# Minibinder variants against a DUF2203 domain-containing protein

Target, a DUF2203 domain-containing protein: MDEGPRYFTVEEANDLVSDLEIEFGRVAQVRADMVACVEALGGAEVAMAILQRGEPGPAGHQDGARRLRALADQLGAAVERINGLGCLVKDLEAGLVDFYSLQDGEPVFLCWQYGEPAVSHWHPVDAGFAARQPIEGVTVRPPAFLN

Starting minibinder: MKRITPKEFFSEALEIAKNAKTPEEFRKALEDYLDELEEEDTWVQYDPTEFQVAAMLFNVLFPQFSKIKIRPKPDPIIDGDGNIYVLLYVEELQ

Predicted starting complex, target first:
Amino acid sequence: MDEGPRYFTVEEANDLVSDLEIEFGRVAQVRADMVACVEALGGAEVAMAILQRGEPGPAGHQDGARRLRALADQLGAAVERINGLGCLVKDLEAGLVDFYSLQDGEPVFLCWQYGEPAVSHWHPVDAGFAARQPIEGVTVRPPAFLN
Amino acid sequence: MKRITPKEFFSEALEIAKNAKTPEEFRKALEDYLDELEEEDTWVQYDPTEFQVAAMLFNVLFPQFSKIKIRPKPDPIIDGDGNIYVLLYVEELQ
């Protein structure tokens, strides 16, 4: 069995963009539903009691508390599905995803942000989103295809 | 070194946020807490997935503090079982 992270070509990473758009769209909807649910429960302190301390919710609001916990579970499940594609969520709030790839035999990250139509940037593995560069003449392939 | 879980860490960070009246008060109190952890050689167990979920939940609860981010410092400690531990710092977005 192969171990270590999955390495992507640009084409392989782009094949995942539609799946990532679905998952990040779901994250955005869950986030919006959580905002509304927290407001209906009475605010952050009640929500903290439910999510962090496991409290059942105030009298008359137990359905809302169950809803909030379910939304938090849905968020975790979405992150697990994204990780299961073999890519890395670098910032869930900003919708940033990295893919391991190779540039001239060296590991790099292909970089995608939710809302971009394609994977079109890369950056060194020791840098981040702010240092990313367009993919122009760079061949990014799994190690087995570069020999 | 001393070790705390992400749950212990975010529970304290949430309490700091609840008690802060302004982003400036939150940032300073959070920085003071992170400095205290570092002074006591206390490291946070780090799971990147758990931190991303917790960060989003934090911003749902306290959107007024959404420009104040908690980031792992470089040079994590990795123990014999492969567990990752970090010190943290505050980054304020513009």

All structures and effects were computed rather than measured, with each effect taken from a comparison of predicted interfaces.

## Phe10Thr/Met56Arg/Val60Asp

The first mutant made three changes to the starting binder. In helix 1, Phe10 only grazed target Gln52. In helix 3, Met56 lay against target Val27, Arg31, Leu75, Leu92 and Glu93, and Val60 against target Arg31, Met34 and Val35.

The variant gave a large loss of predicted affinity and was dropped. No reliable bound arrangement emerged, so its contacts could not be read. Placing charges at two largely nonpolar sites is a plausible cause, although the changes were not separated.

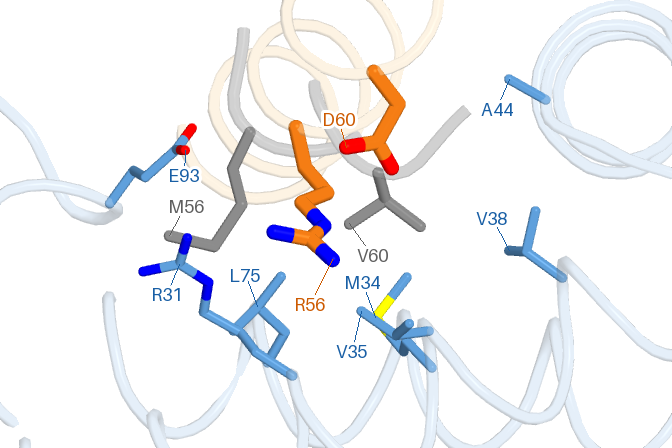
Met56Arg and Val60Asp, with old side chains in gray, new ones in orange, and target residues including Arg31, Met34, Val35 and Leu75 in blue. Here and below, any dashes link polar atoms that lie close in one sampled model; the text follows the consensus of the predictions, so the two can differ.

## Asn59Arg/Val60Trp

These changes altered neighbors in binder helix 3, where Asn59 touched target Glu93 and Val60 sat against target Arg31, Met34 and Val35. The pair was predicted to be highly unfavorable for binding, and the starting design remained the parent sequence.

Arg59 formed a salt bridge with target Glu93, but Trp60 kept only target Arg31. Elsewhere, binder Lys7 gained a contact while binder Leu14, Lys18 and Gln52 lost some packing. The indole was probably too bulky for the valine's site, and the new salt bridge did not rescue the mutant.

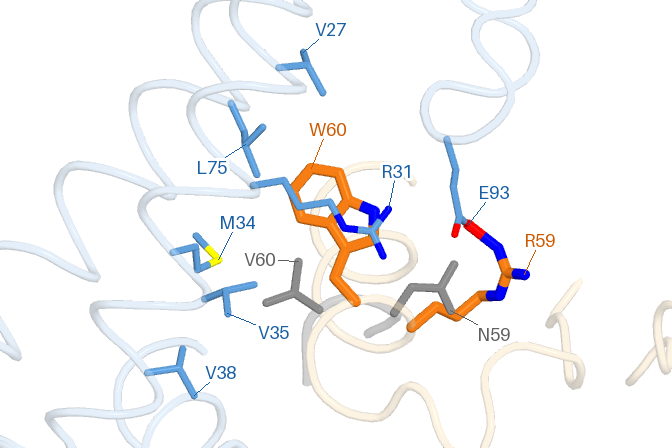
Val60Trp and Asn59Arg beside target Arg31, Met34, Val35 and Glu93.

## Leu14Phe/Pro48Asn

Binder Leu14, in helix 1, rested on target Met48 and Gln52, while Pro48, at the start of helix 3, had no lasting target contact. Relative to the parent sequence, Leu14Phe/Pro48Asn was predicted to favor complex formation, and both changes were carried forward.

Phe14 kept the leucine's partners. Asn48 hydrogen-bonded to target Asn83 and the backbone of target Val89. Binder Thr49 also gained a hydrogen bond to target Glu80, and binder Lys69 gained salt bridges to target Asp91 and Glu93, though some packing was lost elsewhere. The polar contacts suggest that Asn48 mattered more, but this mutant alone could not establish that.

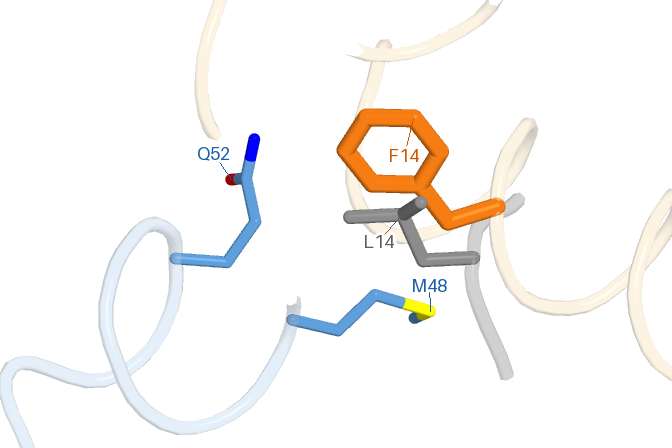
Leu14Phe next to target Met48 and Gln52.

## Ser11Thr/Met56Trp/Pro74Arg

In the new parent, Ser11 brushed target Gln52, Met56 lay among target Arg31, Leu75, Leu92 and Glu93, and the loop residue Pro74 touched target Asp126. The triple substitution sharply reduced predicted affinity and was discarded.

Thr11 stayed marginal, Trp56 additionally reached target Val27, Val30 and Met34, and Arg74 added a salt bridge to target Asp126. These contacts do not explain the loss. Crowding by the indole or a looser loop without proline are both possible, but neither was isolated.

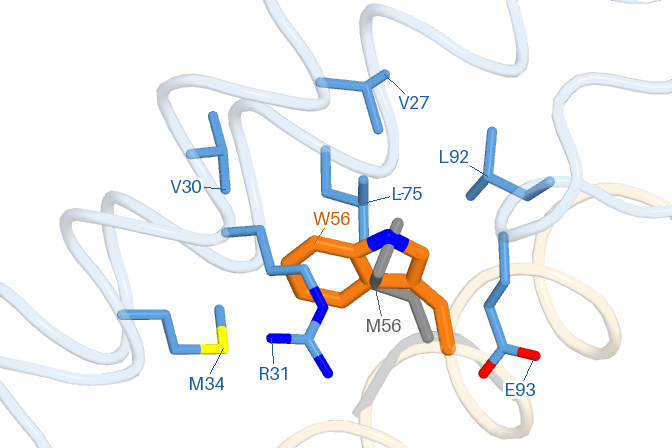
Met56Trp among target Val27, Val30, Arg31, Met34, Leu75, Leu92 and Glu93.

## Phe58Leu

Phe58 belonged to binder helix 3 but made no persistent contact with the target. As a variant of the parent sequence, Phe58Leu was a stronger predicted binder, and it became the new parent.

Leu58 made no persistent contact either, so the contacts leave the gain unexplained. A smaller side chain may have let helix 3 settle better against the rest of the binder.

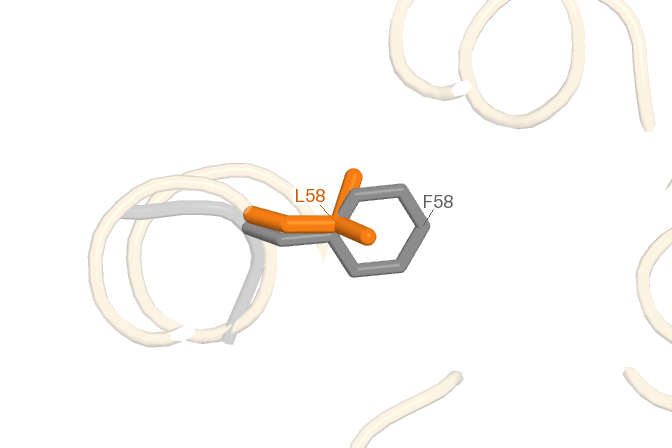
Phe58Leu, with no target residue near enough to be drawn.

## Phe14Leu

This change restored leucine at binder position 14, where phenylalanine lay against target Met48 and Gln52. Computed affinity turned out essentially unchanged, and the parent kept Phe14.

Leu14 met the same partners, and binder Ser11 gained a hydrogen bond to target Gln52. The ring apparently added little, which points to Pro48Asn as the source of the gain from Leu14Phe/Pro48Asn.

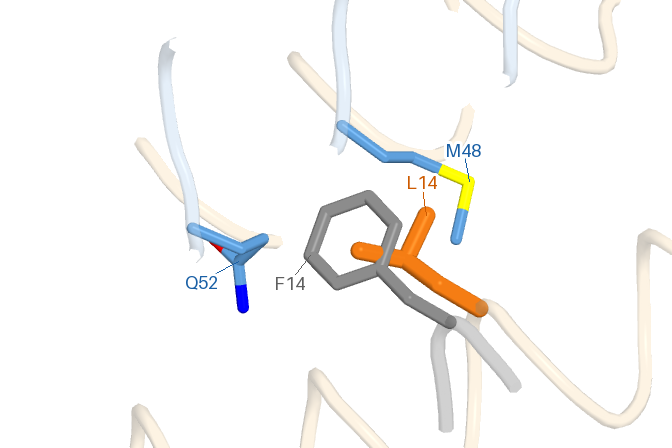
Phe14Leu beside target Met48 and Gln52.

## Phe14Trp/Leu57Phe

Two binder side chains were enlarged: Phe14, which touched target Met48 and Gln52, and Leu57 in helix 3, which touched target Met34 and Leu51. Predicted affinity was roughly at parity with the parent sequence, which was retained.

Trp14 shifted to target Glu45 and Met48, and Phe57 added target Ala47 and Met48. Binder Ser11 gained its hydrogen bond to target Gln52, but binder Phe62 lost target Met48. The larger rings seem to have redistributed packing around that methionine without improving it.

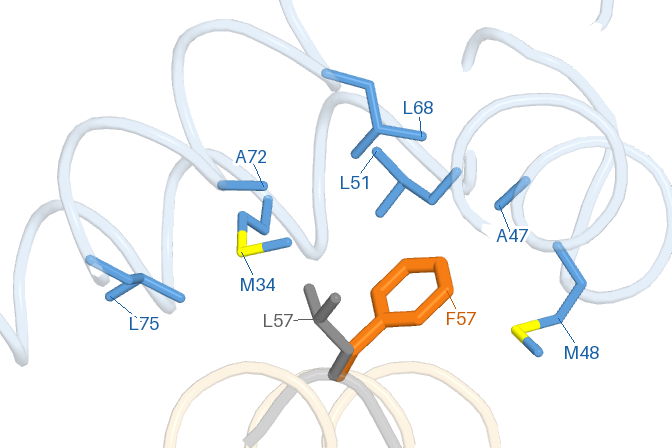
Leu57Phe with target residues including Met34, Ala47, Met48 and Leu51.

## Phe9Val/Phe14Leu/Leu57Val

Three binder side chains were made smaller. Phe9, in helix 1, had no stable target contact, Phe14 met target Met48 and Gln52, and Leu57 met target Met34 and Leu51. The combination was predicted to be favorable for binding and became the parent sequence.

Val9 remained out of contact, Leu14 kept the same partners, and Val57 touched only target Leu51. Binder Ser11 hydrogen-bonded to target Gln52, and binder Leu61 reached target Ala47. Less bulk may have allowed the helices to seat better. Since Phe14Leu alone was neutral, the gain probably involved one or both valines.

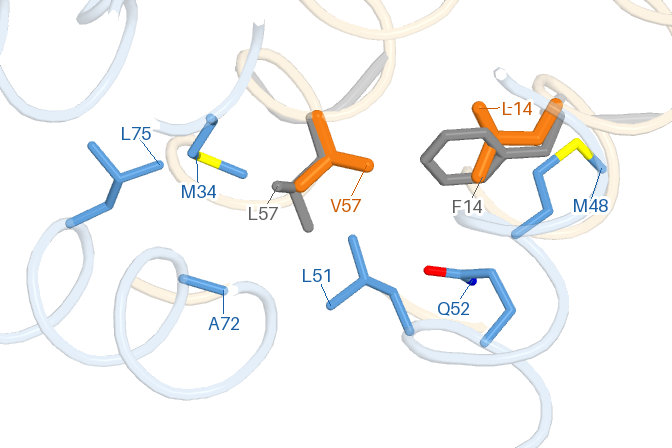
Leu57Val and Phe14Leu near target Met34, Met48, Leu51 and Gln52.

## Lys18Leu/Thr49Val/Met56Phe

Binder Lys18, in helix 1, lay along target Glu45 and Met48. Thr49 touched target Gly76, Val79 and Glu80, hydrogen-bonding to the last, and Met56 met target Arg31, Leu75, Leu92 and Glu93. Relative to the parent sequence, the mutant seemed to leave modelled complex formation unaffected, and it was not kept.

Leu18 and Val49 preserved the packing, although valine could not make the hydrogen bond. Phe56 added target Val27, binder Val60 gained target Arg31, and binder Gln52 lost its packing against target Leu92. Small gains and losses may have cancelled.

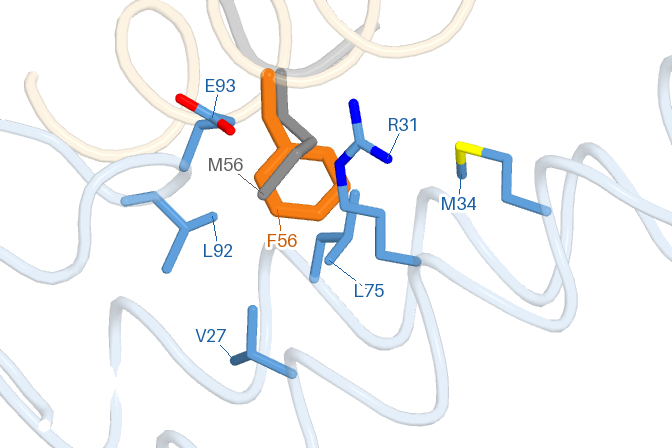
Met56Phe among target Val27, Arg31, Met34, Leu75, Leu92 and Glu93.

## Asn48Asp

Binder Asn48 hydrogen-bonded to target Asn83 and to the backbone of target Val89. The Asn48Asp substitution was about neutral with respect to predicted affinity, so asparagine stayed.

Asp48 kept the bond to Asn83 and lost the one to the backbone, as expected of a carboxylate that cannot donate a hydrogen bond. That backbone bond therefore appeared dispensable.

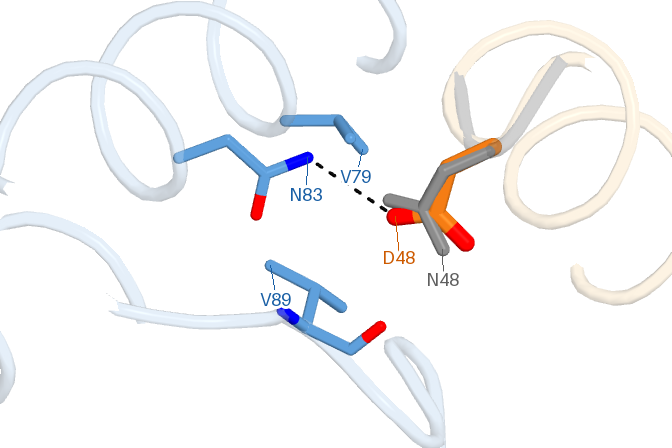
Asn48Asp beside target Val79, Asn83 and Val89.

## Asn48Met

The same binder asparagine, with its bonds to target Asn83 and Val89, was next replaced by a flexible nonpolar residue. Asn48Met was modelled as a similarly effective binder, and the parent sequence was left as it was.

Binder Met48 traded the hydrogen bonds for packing against target Val79, Asn83, Leu88 and Val89, while binder Gln52 picked up a bond to the Val89 backbone. With amide, acid and thioether all performing alike, the earlier gain may have come from removing proline or from having a side chain that could reach this patch.

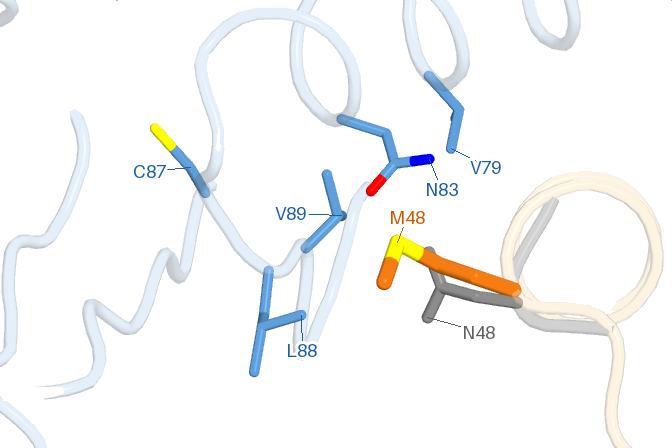
Asn48Met with target Val79, Asn83, Cys87, Leu88 and Val89.

## Glu15Gln

Glu15, in binder helix 1, touched target Met48 and formed a salt bridge with target Arg53. Predicted affinity following Glu15Gln was about the same, and the change was not adopted.

Gln15 lost the salt bridge and only skimmed Met48. The ion pair probably contributed little, as is common when water competes for the charges.

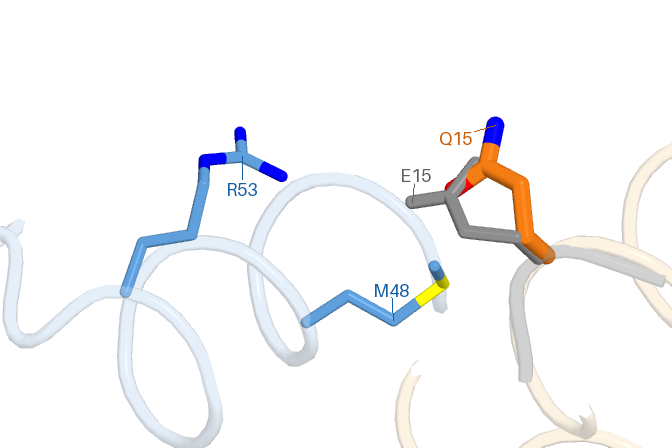
Glu15Gln next to target Met48 and Arg53.

## Met56Phe/Val60Ile/Lys69Arg

In the parent, Met56 contacted target Arg31, Leu75, Leu92 and Glu93, and Val60 contacted target Met34 and Val35. Lys69, in binder strand 3, paired with target Asp91 and Glu93. The variant came out level in predicted affinity and was set aside.

Phe56 again reached target Val27, Ile60 exchanged target Val35 for Arg31, and Arg69 paired only with Asp91. Binder Asn59 lost a hydrogen bond to target Arg31. Modest nonpolar enlargement at positions 56 and 60 thus seemed tolerable, whereas the mutants carrying tryptophan or a charge there had fared far worse.

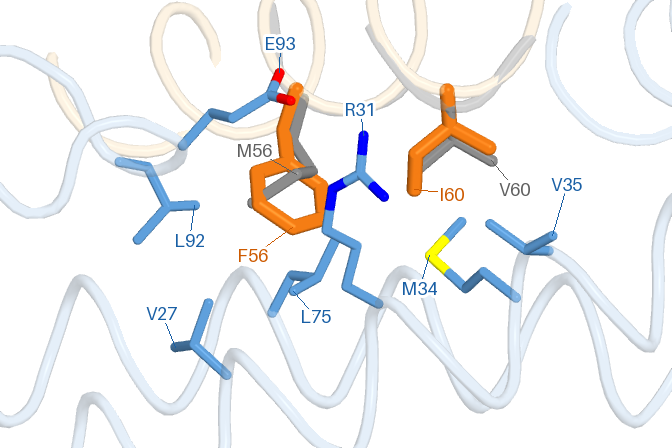
Met56Phe and Val60Ile with target residues including Val27, Arg31, Met34 and Val35.

## Ser11Tyr/Lys18His

Both changes lay in binder helix 1, where Ser11 hydrogen-bonded to target Gln52 and Lys18 rested on target Glu45 and Met48. The pair was computed to be neutral for binding and was not carried forward.

Tyr11 replaced the hydrogen bond with packing against target Gln52 and Arg53, and His18 kept the lysine's partners. This part of the target appeared to accept quite different side chains.

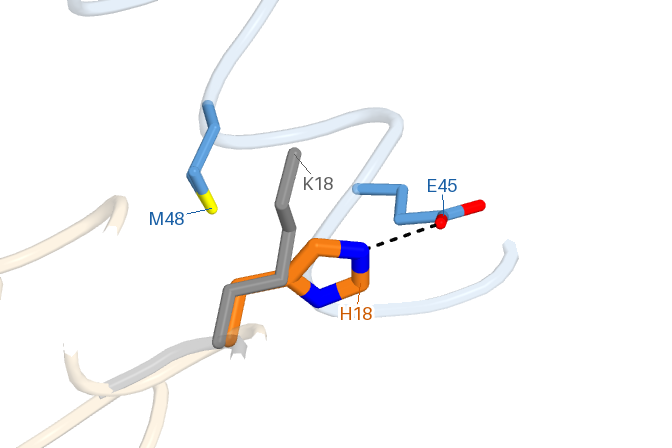
Lys18His beside target Glu45 and Met48.

## Val57Ile

Binder Val57 touched target Leu51, and this change lengthened it by one carbon. Relative to the parent sequence, Val57Ile left predicted complex formation largely unaffected, so valine remained.

Ile57 likewise touched only Leu51. The extra carbon apparently fitted without finding a new partner.

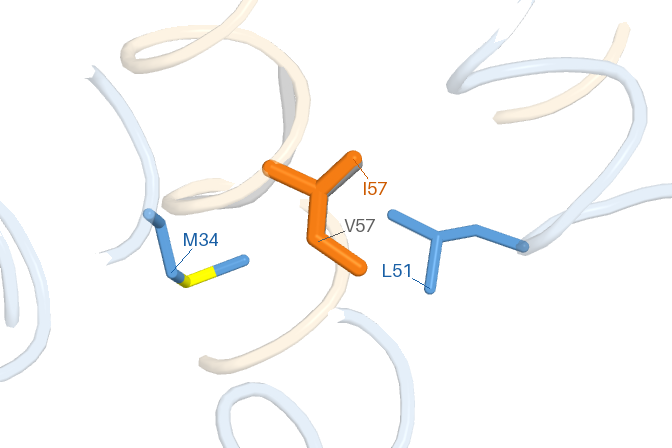
Val57Ile near target Met34 and Leu51.

## Lys7Met/Leu14Asp/Lys69Arg

Binder Lys7, in helix 1, made glancing contact with target Leu51 and Gln52. Leu14 lay on target Met48 and Gln52, and Lys69 bridged target Asp91 and Glu93. The substitutions together had no clear effect on predicted affinity, and none was retained.

Met7 stayed peripheral. Asp14 still touched Met48 and hydrogen-bonded to target Gln52, while Arg69 kept the Asp91 salt bridge and leaned against Glu93. Binder Met56 and Val60 gained packing, whereas binder Ser11 and Asn59 lost hydrogen bonds and Leu61 lost target Ala47. Position 14 may be exposed enough to accept a charge, especially with a polar partner nearby.

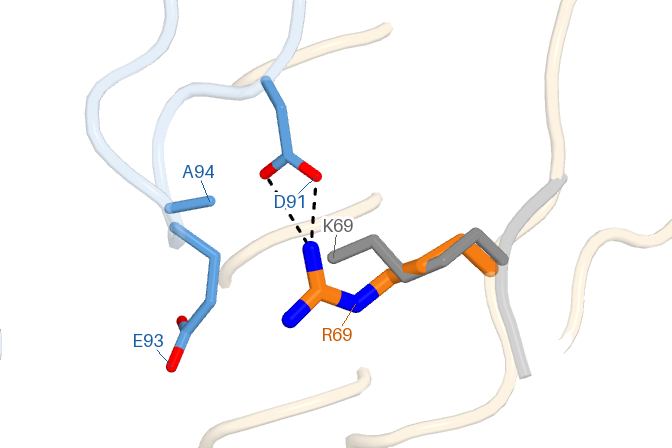
Lys69Arg with target Asp91, Glu93 and Ala94.

## Arg71Val

Arg71, in binder strand 3, formed a salt bridge with target Asp91. As a variant of the parent sequence, Arg71Val was predicted to bind about equally well, and arginine was kept.

Val71 had no sustained target contact. Binder Lys69 also paired with Asp91, which may have made the arginine redundant.

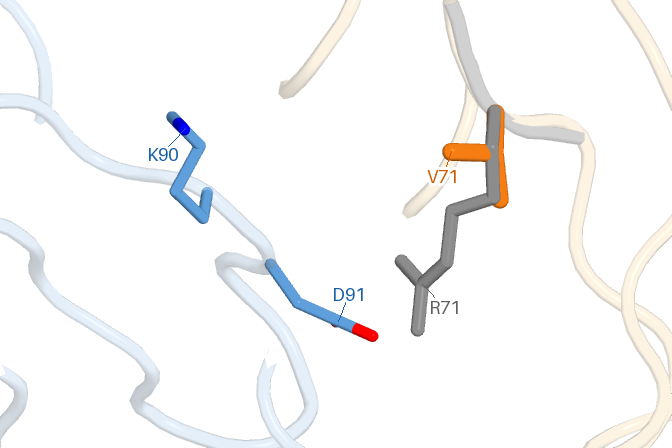
Arg71Val near target Lys90 and Asp91.

## Pro6Leu/Lys18Leu/Asp35Glu

Binder Pro6, in helix 1, and Asp35, in helix 2, had no regular target contact, while Lys18 lay against target Glu45 and Met48. Modelled affinity following these changes turned out much the same, and the parent sequence stood.

Leu6 and Glu35 remained off the interface, and Leu18 kept the same partners. Binder Asn48 gained contact with target Leu88, and binder Gln52 bonded to the backbone of target Val89. As before, position 18 seemed to pack adequately without a positive charge.

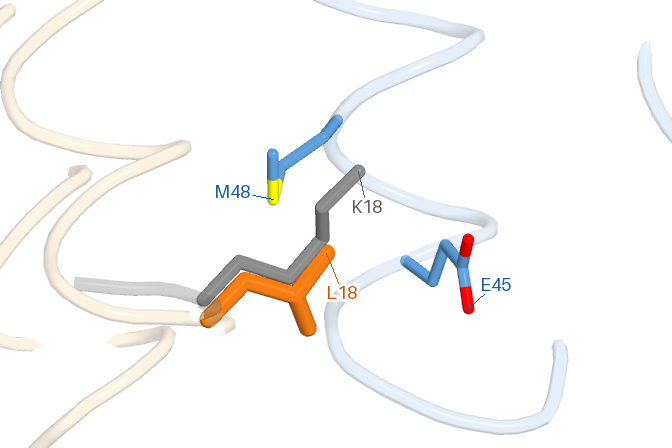
Lys18Leu beside target Glu45 and Met48.

## Phe9Val/Pro48Asn/Leu57Val/Phe58Leu

The best design overall was the parent sequence established by Phe9Val/Phe14Leu/Leu57Val. With position 14 back at leucine, it differed from the start at positions 9, 48, 57 and 58. It was predicted to bind far better than the start, through a confidently modelled interface.

Final sequence: MKRITPKEVFSEALEIAKNAKTPEEFRKALEDYLDELEEEDTWVQYDNTEFQVAAMVLNVLFPQFSKIKIRPKPDPIIDGDGNIYVLLYVEELQ

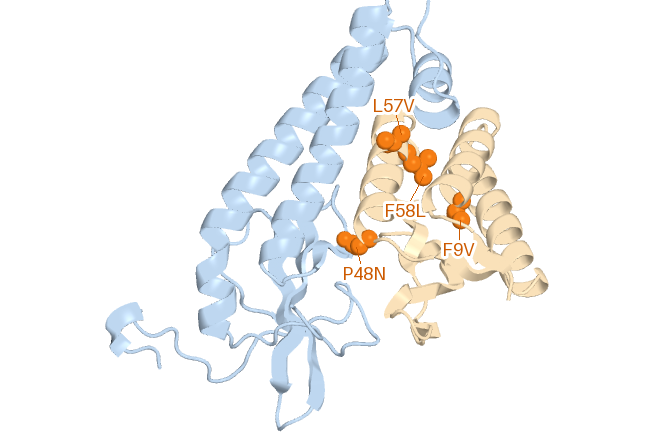
The final complex, with the target in pale blue, the binder in pale orange, and side chains that differ from the start as orange spheres.

## What the predictions favor against this target

Binder helix 3 carried most of the modelled interface. The predictions favored moderately sized nonpolar residues against the target's helices: methionine or phenylalanine at 56, facing target Arg31, Leu75 and Leu92, and valine or isoleucine at 60, facing target Met34. Valine or isoleucine sufficed at 57. Binder Val53, Leu61 and Phe62 extended this surface, and binder Gln52 bonded to the backbone of target Lys90 and Leu92, though none of those binder residues was varied.

At binder position 48, the predictions favored a side chain that reaches target Asn83, with asparagine, aspartate and methionine serving alike. Away from direct contact, leucine was preferred to phenylalanine at 58, and valine at 9 was part of a favorable combination. Binder positions 11, 14 and 18 accepted varied chemistry, and individual salt bridges from 15, 69 and 71 appeared expendable.

The predictions argued against charges or tryptophan at binder positions 56 and 60. Every large loss included such a change, although always alongside others. Added bulk or an extra salt bridge was no guarantee of better predicted binding.